Scientist: How does an antibody grip a helix whose hydrophobic side chains lie among charged ones? That is the problem posed by this site on the ArnR1-like winged helix-turn-helix domain-containing protein from Candidatus Bathyarchaeota archaeon.

The target sequence is: MKRSRLEICIDILQTVNKGYHKPTRIMYKSNLSWIPLCETLNFLIGQGALEVKKIGKKKKYYITEKGKEILEYYEQLKRILMEKTEFPRV

The starting antibody Fv, numbered sequentially along each chain, is: VH: EVQLVESGGGLVQPGGSLRLSCAASGFTFSDHYMNWVRQAPGKGLEWVANITKAGYFTYYVDSVRGRFTISRDNAKNSLYLQMNSLRAEDTAVYYCARQAIFPDHPHSKAMDYWGQGTLVTVSS VL: DIQMTQSPSTLSASVGDRVTITCRASQSVSDYLAWYQQKPRKAPKLLIYKASSLYSGVPSRFSGSGSGTEFTLTISSLQPDDFATYYCQQDFSLTFTFGGGTKVEIK

Here is the predicted structure of the unmutated complex.
């Protein structure tokens, strides 16, 4: 099943927000291969939704305040779309 | 105690501009979404705009979209409303209102604290 | 835009009366509805959030009910402090809408 580019971005942001900071962990949790992962991480950094920190010899990825607000907005849209409508409009 | 104090209202001609400010104190300003709500003289309440905690997302009532800009400066505990291309129908008292945090209903966006309001009059 | 219609626009009542105010939404807002009280020349105060949850410090004579498109605010025994204008507000959408208000006057 193919995810949209937006869905992939949201999945990565959610994964990082849950505390997965290593790129190999993010790859596994987001169900991506390496090249699409790196492309999406770079895109999210460029948008200011993620930041990268070098801790020792390794890169770790962290969600920014902008990234958190993107997730909050996405969750609001999902809630509005998925809320049960009481009955036909009267 | 929570305080919100609006300022910047006044008399302006149609087509003019005003910038409203709201000074917040007594709470962690950056934890709250913030709103502007207006009330024309003798009329009901109309929500105008909302801004997220860090300000990356803003929402407007259709009648002001493209003319008004909500913004915030969390370092100064301040909320702003830049109003351009003002019209007679924009005449109102403008309230600054804090979106509450409800642990039992975290998706509720009700406004628990309001300022005293500042009057904007758009008249020739 | 979700339109909110309040009724009645004005009601006259005596101290001790049970007062019911109705708010109707043009489409379902689930239970994302708040009620506010406003006295002349004052800012509104929050009474009820999430249709039926009483805000801190609000007297227990106030209660809210409803979901979907029909909502009520009830004052079980009207007190002198309760003569005011009441507004409903949907907070379901990304943009919010108030009802037109209900003025509760002394009879």
């Amino acid at each position: 099943m193919k995810r949209s580019r937006l869905e992939i971005c949201i999945d990565i942001l959610q994964t990082v927000n849950k505390g997965y900071h290593k790129p190999t962990r993010i790859m596994y949790k987001s169900n991506l291969s390496w090249i699409p992962l790196c492309e999406t991480l770079n895109f999210l950094i460029g948008q200011g939704a993620l930041e990268v920190k070098k801790i020792g010899k390794k890169k770790k990825y962290y969600i920014t305040e902008k990234g958190k607000e993107i997730l909050e907005y996405y969750e609001q849209l999902k809630r509005i779309l998925m809320e049960k409508t009481e009955f036909p409009r009267v | 105690e929570v305080q919100l104090v609006e300022s910047g209202g006044g008399l302006v001609q149609p087509g003019g501009s005003l910038r409203l400010s709201c000074a917040a104190s007594g709470f962690t300003f950056s934890d709250h979404y913030m709103n502007w709500v207006r009330q024309a003289p003798g009329k009901g309440l109309e929500w105008v705009a909302n801004i997220t905690k860090a300000g990356y997302f803003t929402y407007y009532v259709d009648s002001v979209r493209g003319r008004f800009t909500i913004s915030r400066d969390n370092a100064k505990n301040s909320l702003y409303l830049q109003m351009n291309s003002l019209r007679a129908e924009d005449t109102a008292v403008y309230y600054c209102a804090r979106q509450a945090i409800f642990p039992d209903h975290p998706h509720s966006k009700a406004m628990d604290y309001w300022g005293q309001g500042t009057l904007v009059t758009v008249s020739s | 835009d979700i339109q909110m219609t309040q009724s009645p626009s004005t009601l006259s009542a005596s101290v001790g009366d049970r007062v019911t105010i109705t708010c109707r939404a043009s489409q379902s807002v689930s239970d994302y509805l708040a009620w506010y009280q406003q006295k002349p020349r004052k800012a509104p105060k929050l009474l009820i959030y999430k249709a039926s949850s009483l805000y801190s410090g609000v007297p227990s004579r106030f209660s809210g009910s409803g979901s979907g498109t029909e909502f009520t605010l009830t004052i079980s025994s009207l007190q002198p402090d309760d003569f005011a204008t009441y507004y409903c507000q949907q907070d379901f959408s990304l943009t919010f809408t108030f009802g037109g208000g209900t003025k509760v006057e002394i009879k």

Colleague: Every structure and binding effect here is computed, not measured. At the start, the heavy CDR-H2 loop hydrogen bonds to target E69 and rests aromatic rings against the helix, while heavy Y33 and K53 meet target E72. The light chain covers the stretch from target Y73 to E83, a loop residue just beyond the helix.

Scientist: Let's call the best design at each step the parent. What does light Y32Q, in CDR-L1, do?

Colleague: It outperforms the starting design in silico and becomes the parent. Tyrosine lies against target R79, whereas glutamine hydrogen bonds to it, and an amide oxygen is a natural partner for arginine. Light S28 also gains a hydrogen bond and packing with target E83, and light L94 reaches target L77, although the light F92 backbone loses its bond to R79. The benefit may come from this whole adjustment.

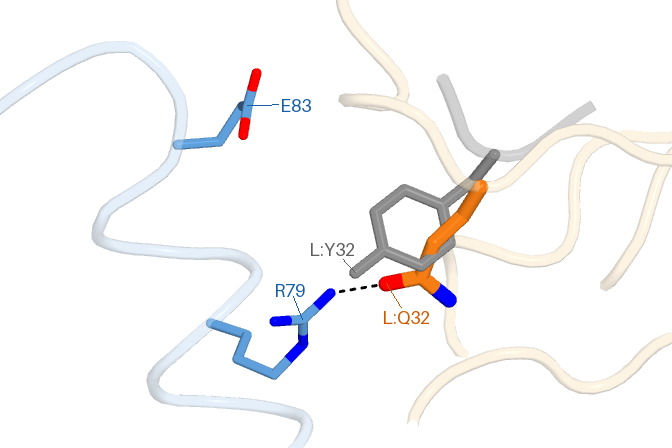
Light Y32Q is shown with target R79 and E83, with the old side chain gray, the new one orange and target residues blue. In every panel, a dashed line is a polar contact in that particular model; the text goes by what most predictions agree on, which may be fewer bonds.

Scientist: And heavy Y59M, in CDR-H2?

Colleague: The model finds it about as likely to bind, so the parent stays. The tyrosine ring rests on target Y73, while methionine only grazes it. That ring contact appears dispensable.

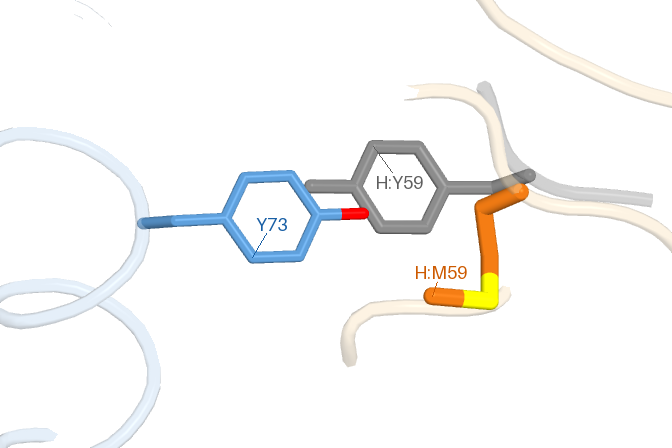
Heavy Y59M is shown beside target Y73.

Scientist: What about heavy F57Y in the same loop?

Colleague: That variant is far less likely to bind, by the model. Phenylalanine nestles against target E69, I70 and Y73, but with tyrosine no reliable complex is predicted. Perhaps the added hydroxyl lacks room or a hydrogen-bond partner, though there is no trustworthy structure to check.

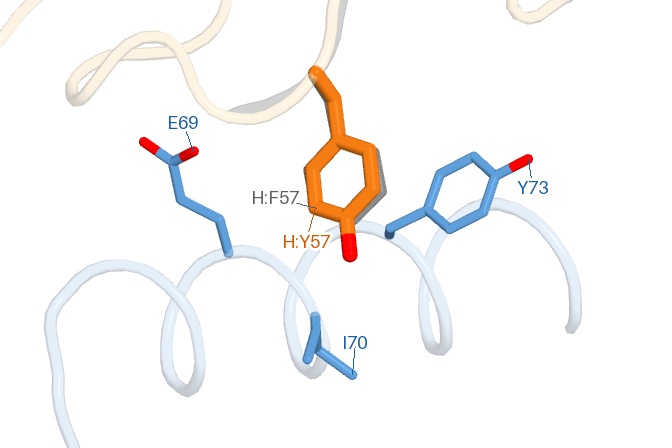
The site of heavy F57Y is shown with target E69, I70 and Y73.

Scientist: How does light L94F, in CDR-L3, fare?

Colleague: It outperforms the parent in silico and is carried forward. Both side chains touch target Y73, Q76, L77 and I80, so the larger ring probably fills this mostly hydrophobic patch more fully. Target Q76 also gains a hydrogen bond with the light F92 backbone and recovers one with heavy K109 that the starting design has.

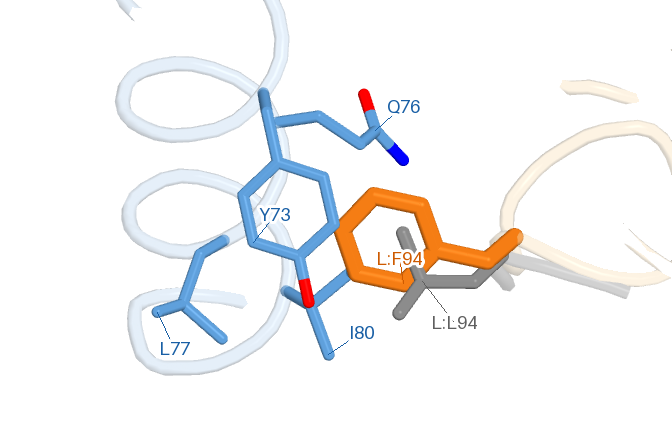
Light L94F is shown among target Y73, Q76, L77 and I80.

Scientist: And nearby light F92Y?

Colleague: In silico, it underperforms by a wide margin. Tyrosine keeps the backbone bond to target Q76 and the contact with I80, but loses phenylalanine's contact with target E83. Light S28 lets go of E83 too, suggesting that the hydroxyl unsettles this end of the interface.

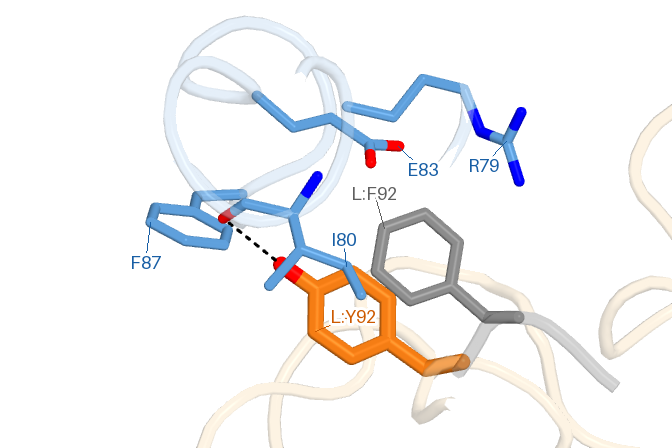
Light F92Y is shown with target R79, I80, E83 and F87.

Scientist: What happens with heavy Y59L?

Colleague: Binding becomes much less likely, by the model. Leucine still lies against target Y73, and light F92 even adds a contact with target R79, so the contacts don't explain the drop. Since flexible methionine is tolerated, leucine's branched shape might be the difficulty.

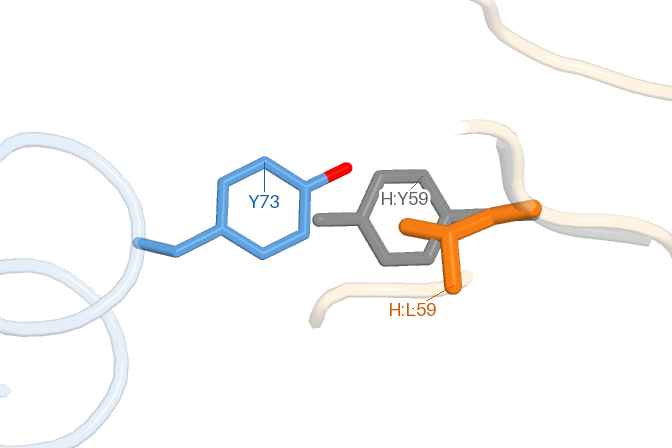
Heavy Y59L is shown next to target Y73.

Scientist: What about heavy Y33K, in CDR-H1?

Colleague: It ties with the parent in silico and is not kept. Tyrosine's hydrogen bond to target E72 becomes a salt bridge, but heavy K53 loses its own bridge to that glutamate. One lysine may simply be replacing another as its partner.

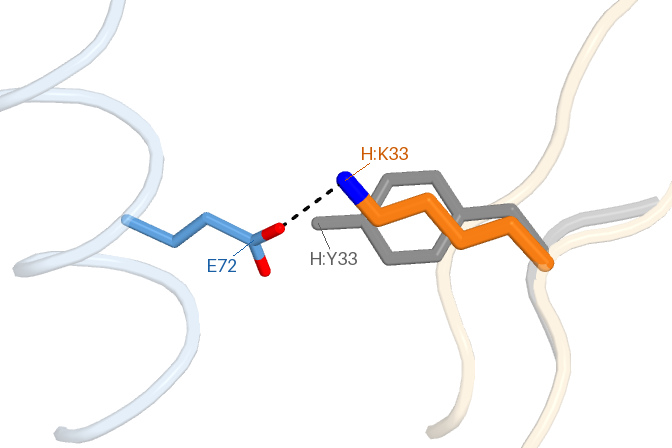
Heavy Y33K is shown with target E72.

Scientist: And light S30A, in CDR-L1?

Colleague: The predicted chance of binding hardly moves, so serine stays. Both residues merely brush target E83, which suggests that the serine hydroxyl contributes little.

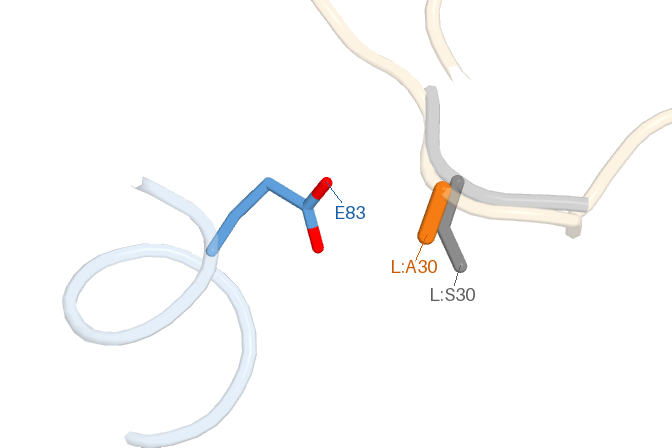
Light S30A is shown near target E83.

Scientist: How does heavy Y33R compare with the parent?

Colleague: They are about level in silico, and tyrosine remains. Arginine replaces the hydrogen bond to target E72 with a salt bridge, this time without displacing heavy K53. Even an additional charge pair brings no clear gain, possibly because pairing charges also costs them favorable contact with water.

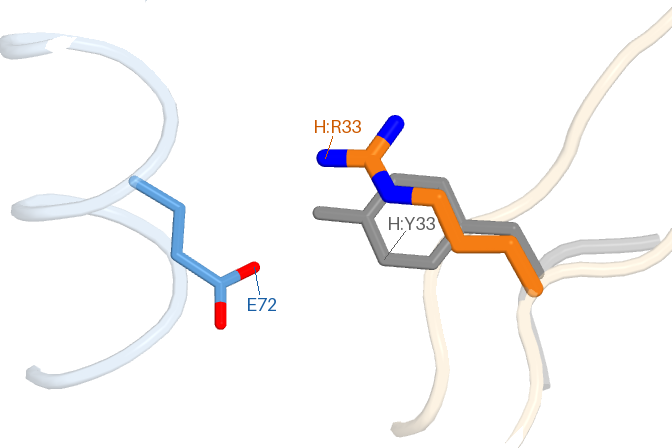
Heavy Y33R is shown beside target E72.

Scientist: What does heavy F57T do?

Colleague: It underperforms severely in silico, and the antibody cannot be placed on the target with confidence. Threonine is small and polar, presumably unable to span target E69, I70 and Y73 as the ring does. Together with the tyrosine result, this points to a need for both phenylalanine's shape and its nonpolar surface.

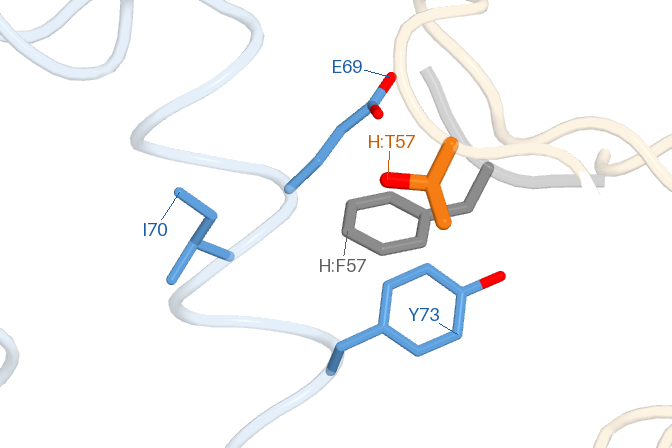
The site of heavy F57T is shown with target E69, I70 and Y73.

Scientist: And light S30P?

Colleague: By the model, binding is about equally likely, and the parent stands. Proline sits more snugly against target E83 than serine does, and light F92 picks up target R79, but the extra contact seems to be worth little.

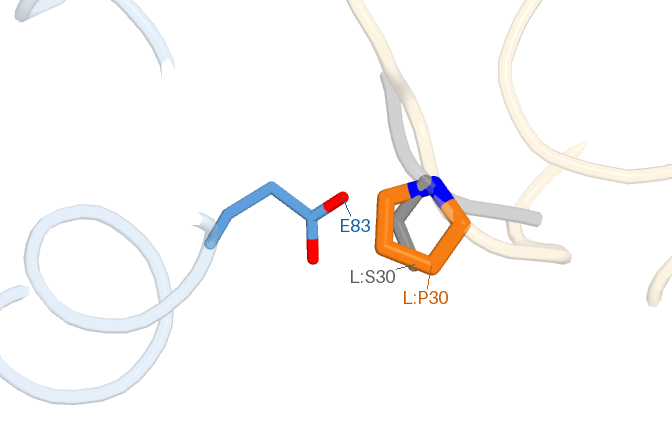
Light S30P is shown with target E83.

Scientist: What about light S30G?

Colleague: It matches the parent in silico and is not adopted. Where serine scarcely reaches target E83, glycine makes a backbone hydrogen bond to it, and heavy K109 no longer sits close to the like-charged target R79. With alanine, rigid proline and flexible glycine all neutral, this position looks permissive.

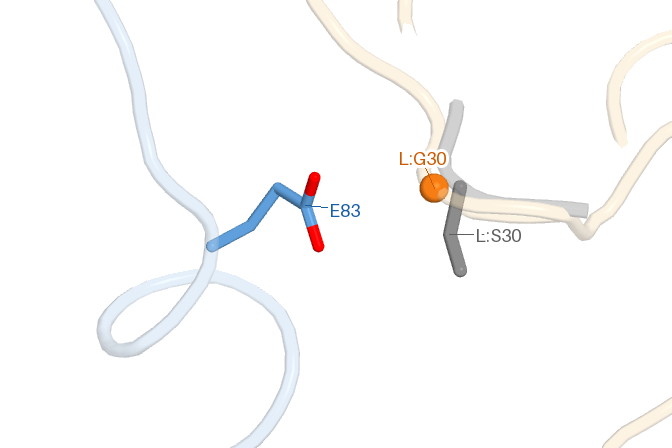
Light S30G is shown next to target E83.

Scientist: How does light S93F, in CDR-L3, turn out?

Colleague: This variant is more likely to bind, by the model, and becomes the parent. Serine only skims target Q76 and I80, whereas phenylalanine settles against I80. Light F92 also gains contact with target R79, but that occurs in variants that bring no benefit too. Covering more of the hydrophobic isoleucine is the likelier explanation.

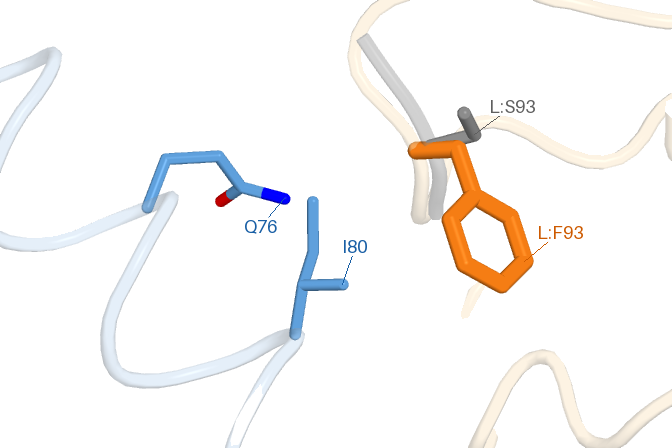
Light S93F is shown with target Q76 and I80.

Scientist: And heavy G55V, back in CDR-H2?

Colleague: It greatly underperforms the parent in silico. Neither residue has much contact with target E69, but the neighbors rearrange. Heavy K53 switches its salt bridge from target E72 to E65, and heavy Y56 gives up packing against target E65 and E69 for I70. Glycine allows backbone angles that valine resists, so it may preserve the shape of this loop.

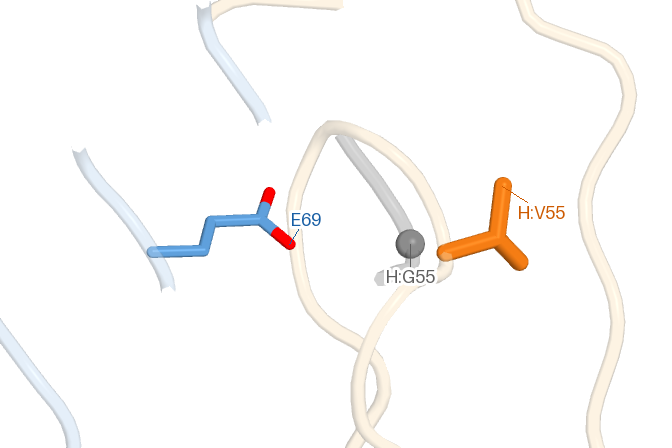
Heavy G55V is shown near target E69.

Scientist: What follows from light F94S?

Colleague: The model makes binding far less likely and offers no dependable arrangement of the complex. The substitution removes the ring that covers target Y73, Q76, L77 and I80. Serine, leucine and phenylalanine at this position together suggest that hydrophobic bulk is what the patch rewards.

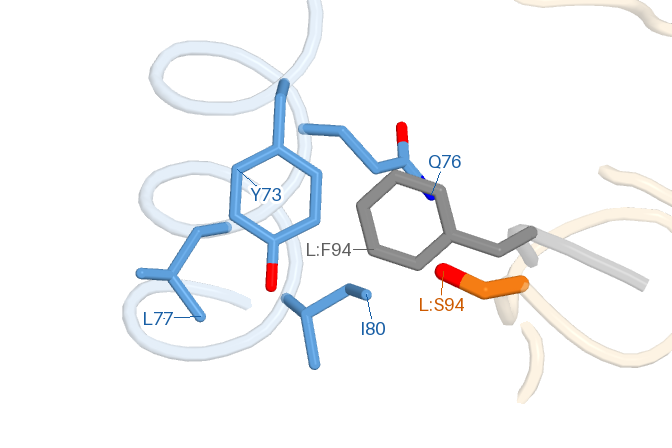
The site of light F94S is shown with target Y73, Q76, L77 and I80.

Scientist: And light Q32D?

Colleague: It performs much like the parent in silico, so glutamine stays. The hydrogen bond to target R79 becomes a salt bridge, but R79 now also lies near the positively charged light K50. That repulsion may offset the new attraction.

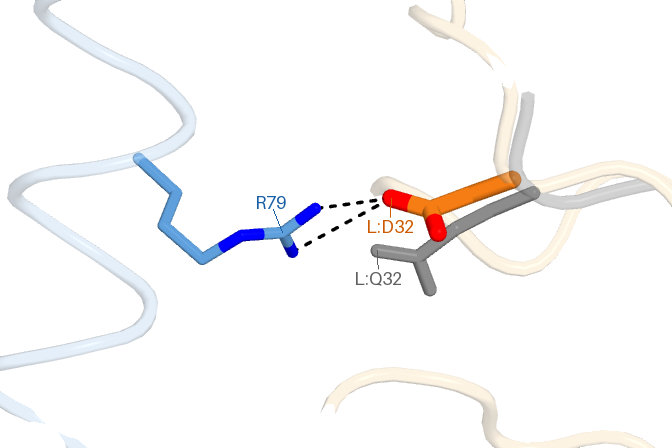
Light Q32D is shown beside target R79.

Scientist: Which design comes out best overall?

Colleague: The one carrying light Y32Q/S93F/L94F, with the heavy chain unchanged. By the model, it is far more likely to bind than the starting design, and its interface is predicted with confidence.

Its sequence is: VH: EVQLVESGGGLVQPGGSLRLSCAASGFTFSDHYMNWVRQAPGKGLEWVANITKAGYFTYYVDSVRGRFTISRDNAKNSLYLQMNSLRAEDTAVYYCARQAIFPDHPHSKAMDYWGQGTLVTVSS VL: DIQMTQSPSTLSASVGDRVTITCRASQSVSDQLAWYQQKPRKAPKLLIYKASSLYSGVPSRFSGSGSGTEFTLTISSLQPDDFATYYCQQDFFFTFTFGGGTKVEIK

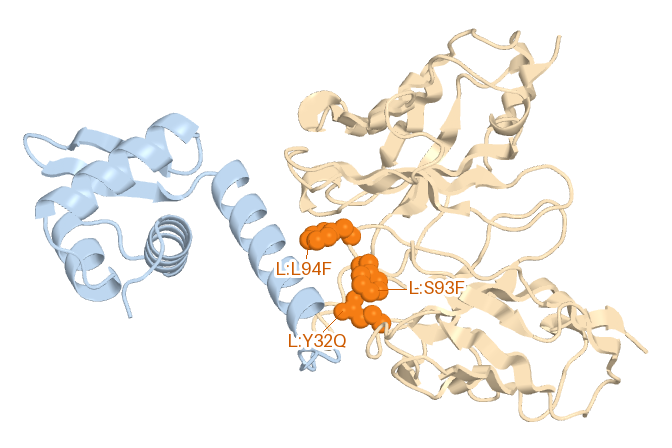
The whole final complex is shown with the target pale blue, the binder pale orange and the side chains that differ from the start as orange spheres.

Scientist: So what does this target want from a binder?

Colleague: The predictions favor nonpolar rings along the helix: heavy F57 against target I70 and Y73, light F94 across target Y73, Q76, L77 and I80, and light F92 and F93 around target I80. Polar partners flank them, with heavy CDR-H2 bonding to target E69, heavy Y33 and K53 to E72, light Q32 to R79 and light S28 to E83. New salt bridges from heavy position 33 or light position 32 offer no predicted advantage, and light position 30 accepts several small residues. The predictions argue against adding a hydroxyl to heavy F57 or light F92, placing a small polar residue at heavy 57 or light 94, using leucine at heavy 59, or exchanging the loop glycine at heavy 55 for valine.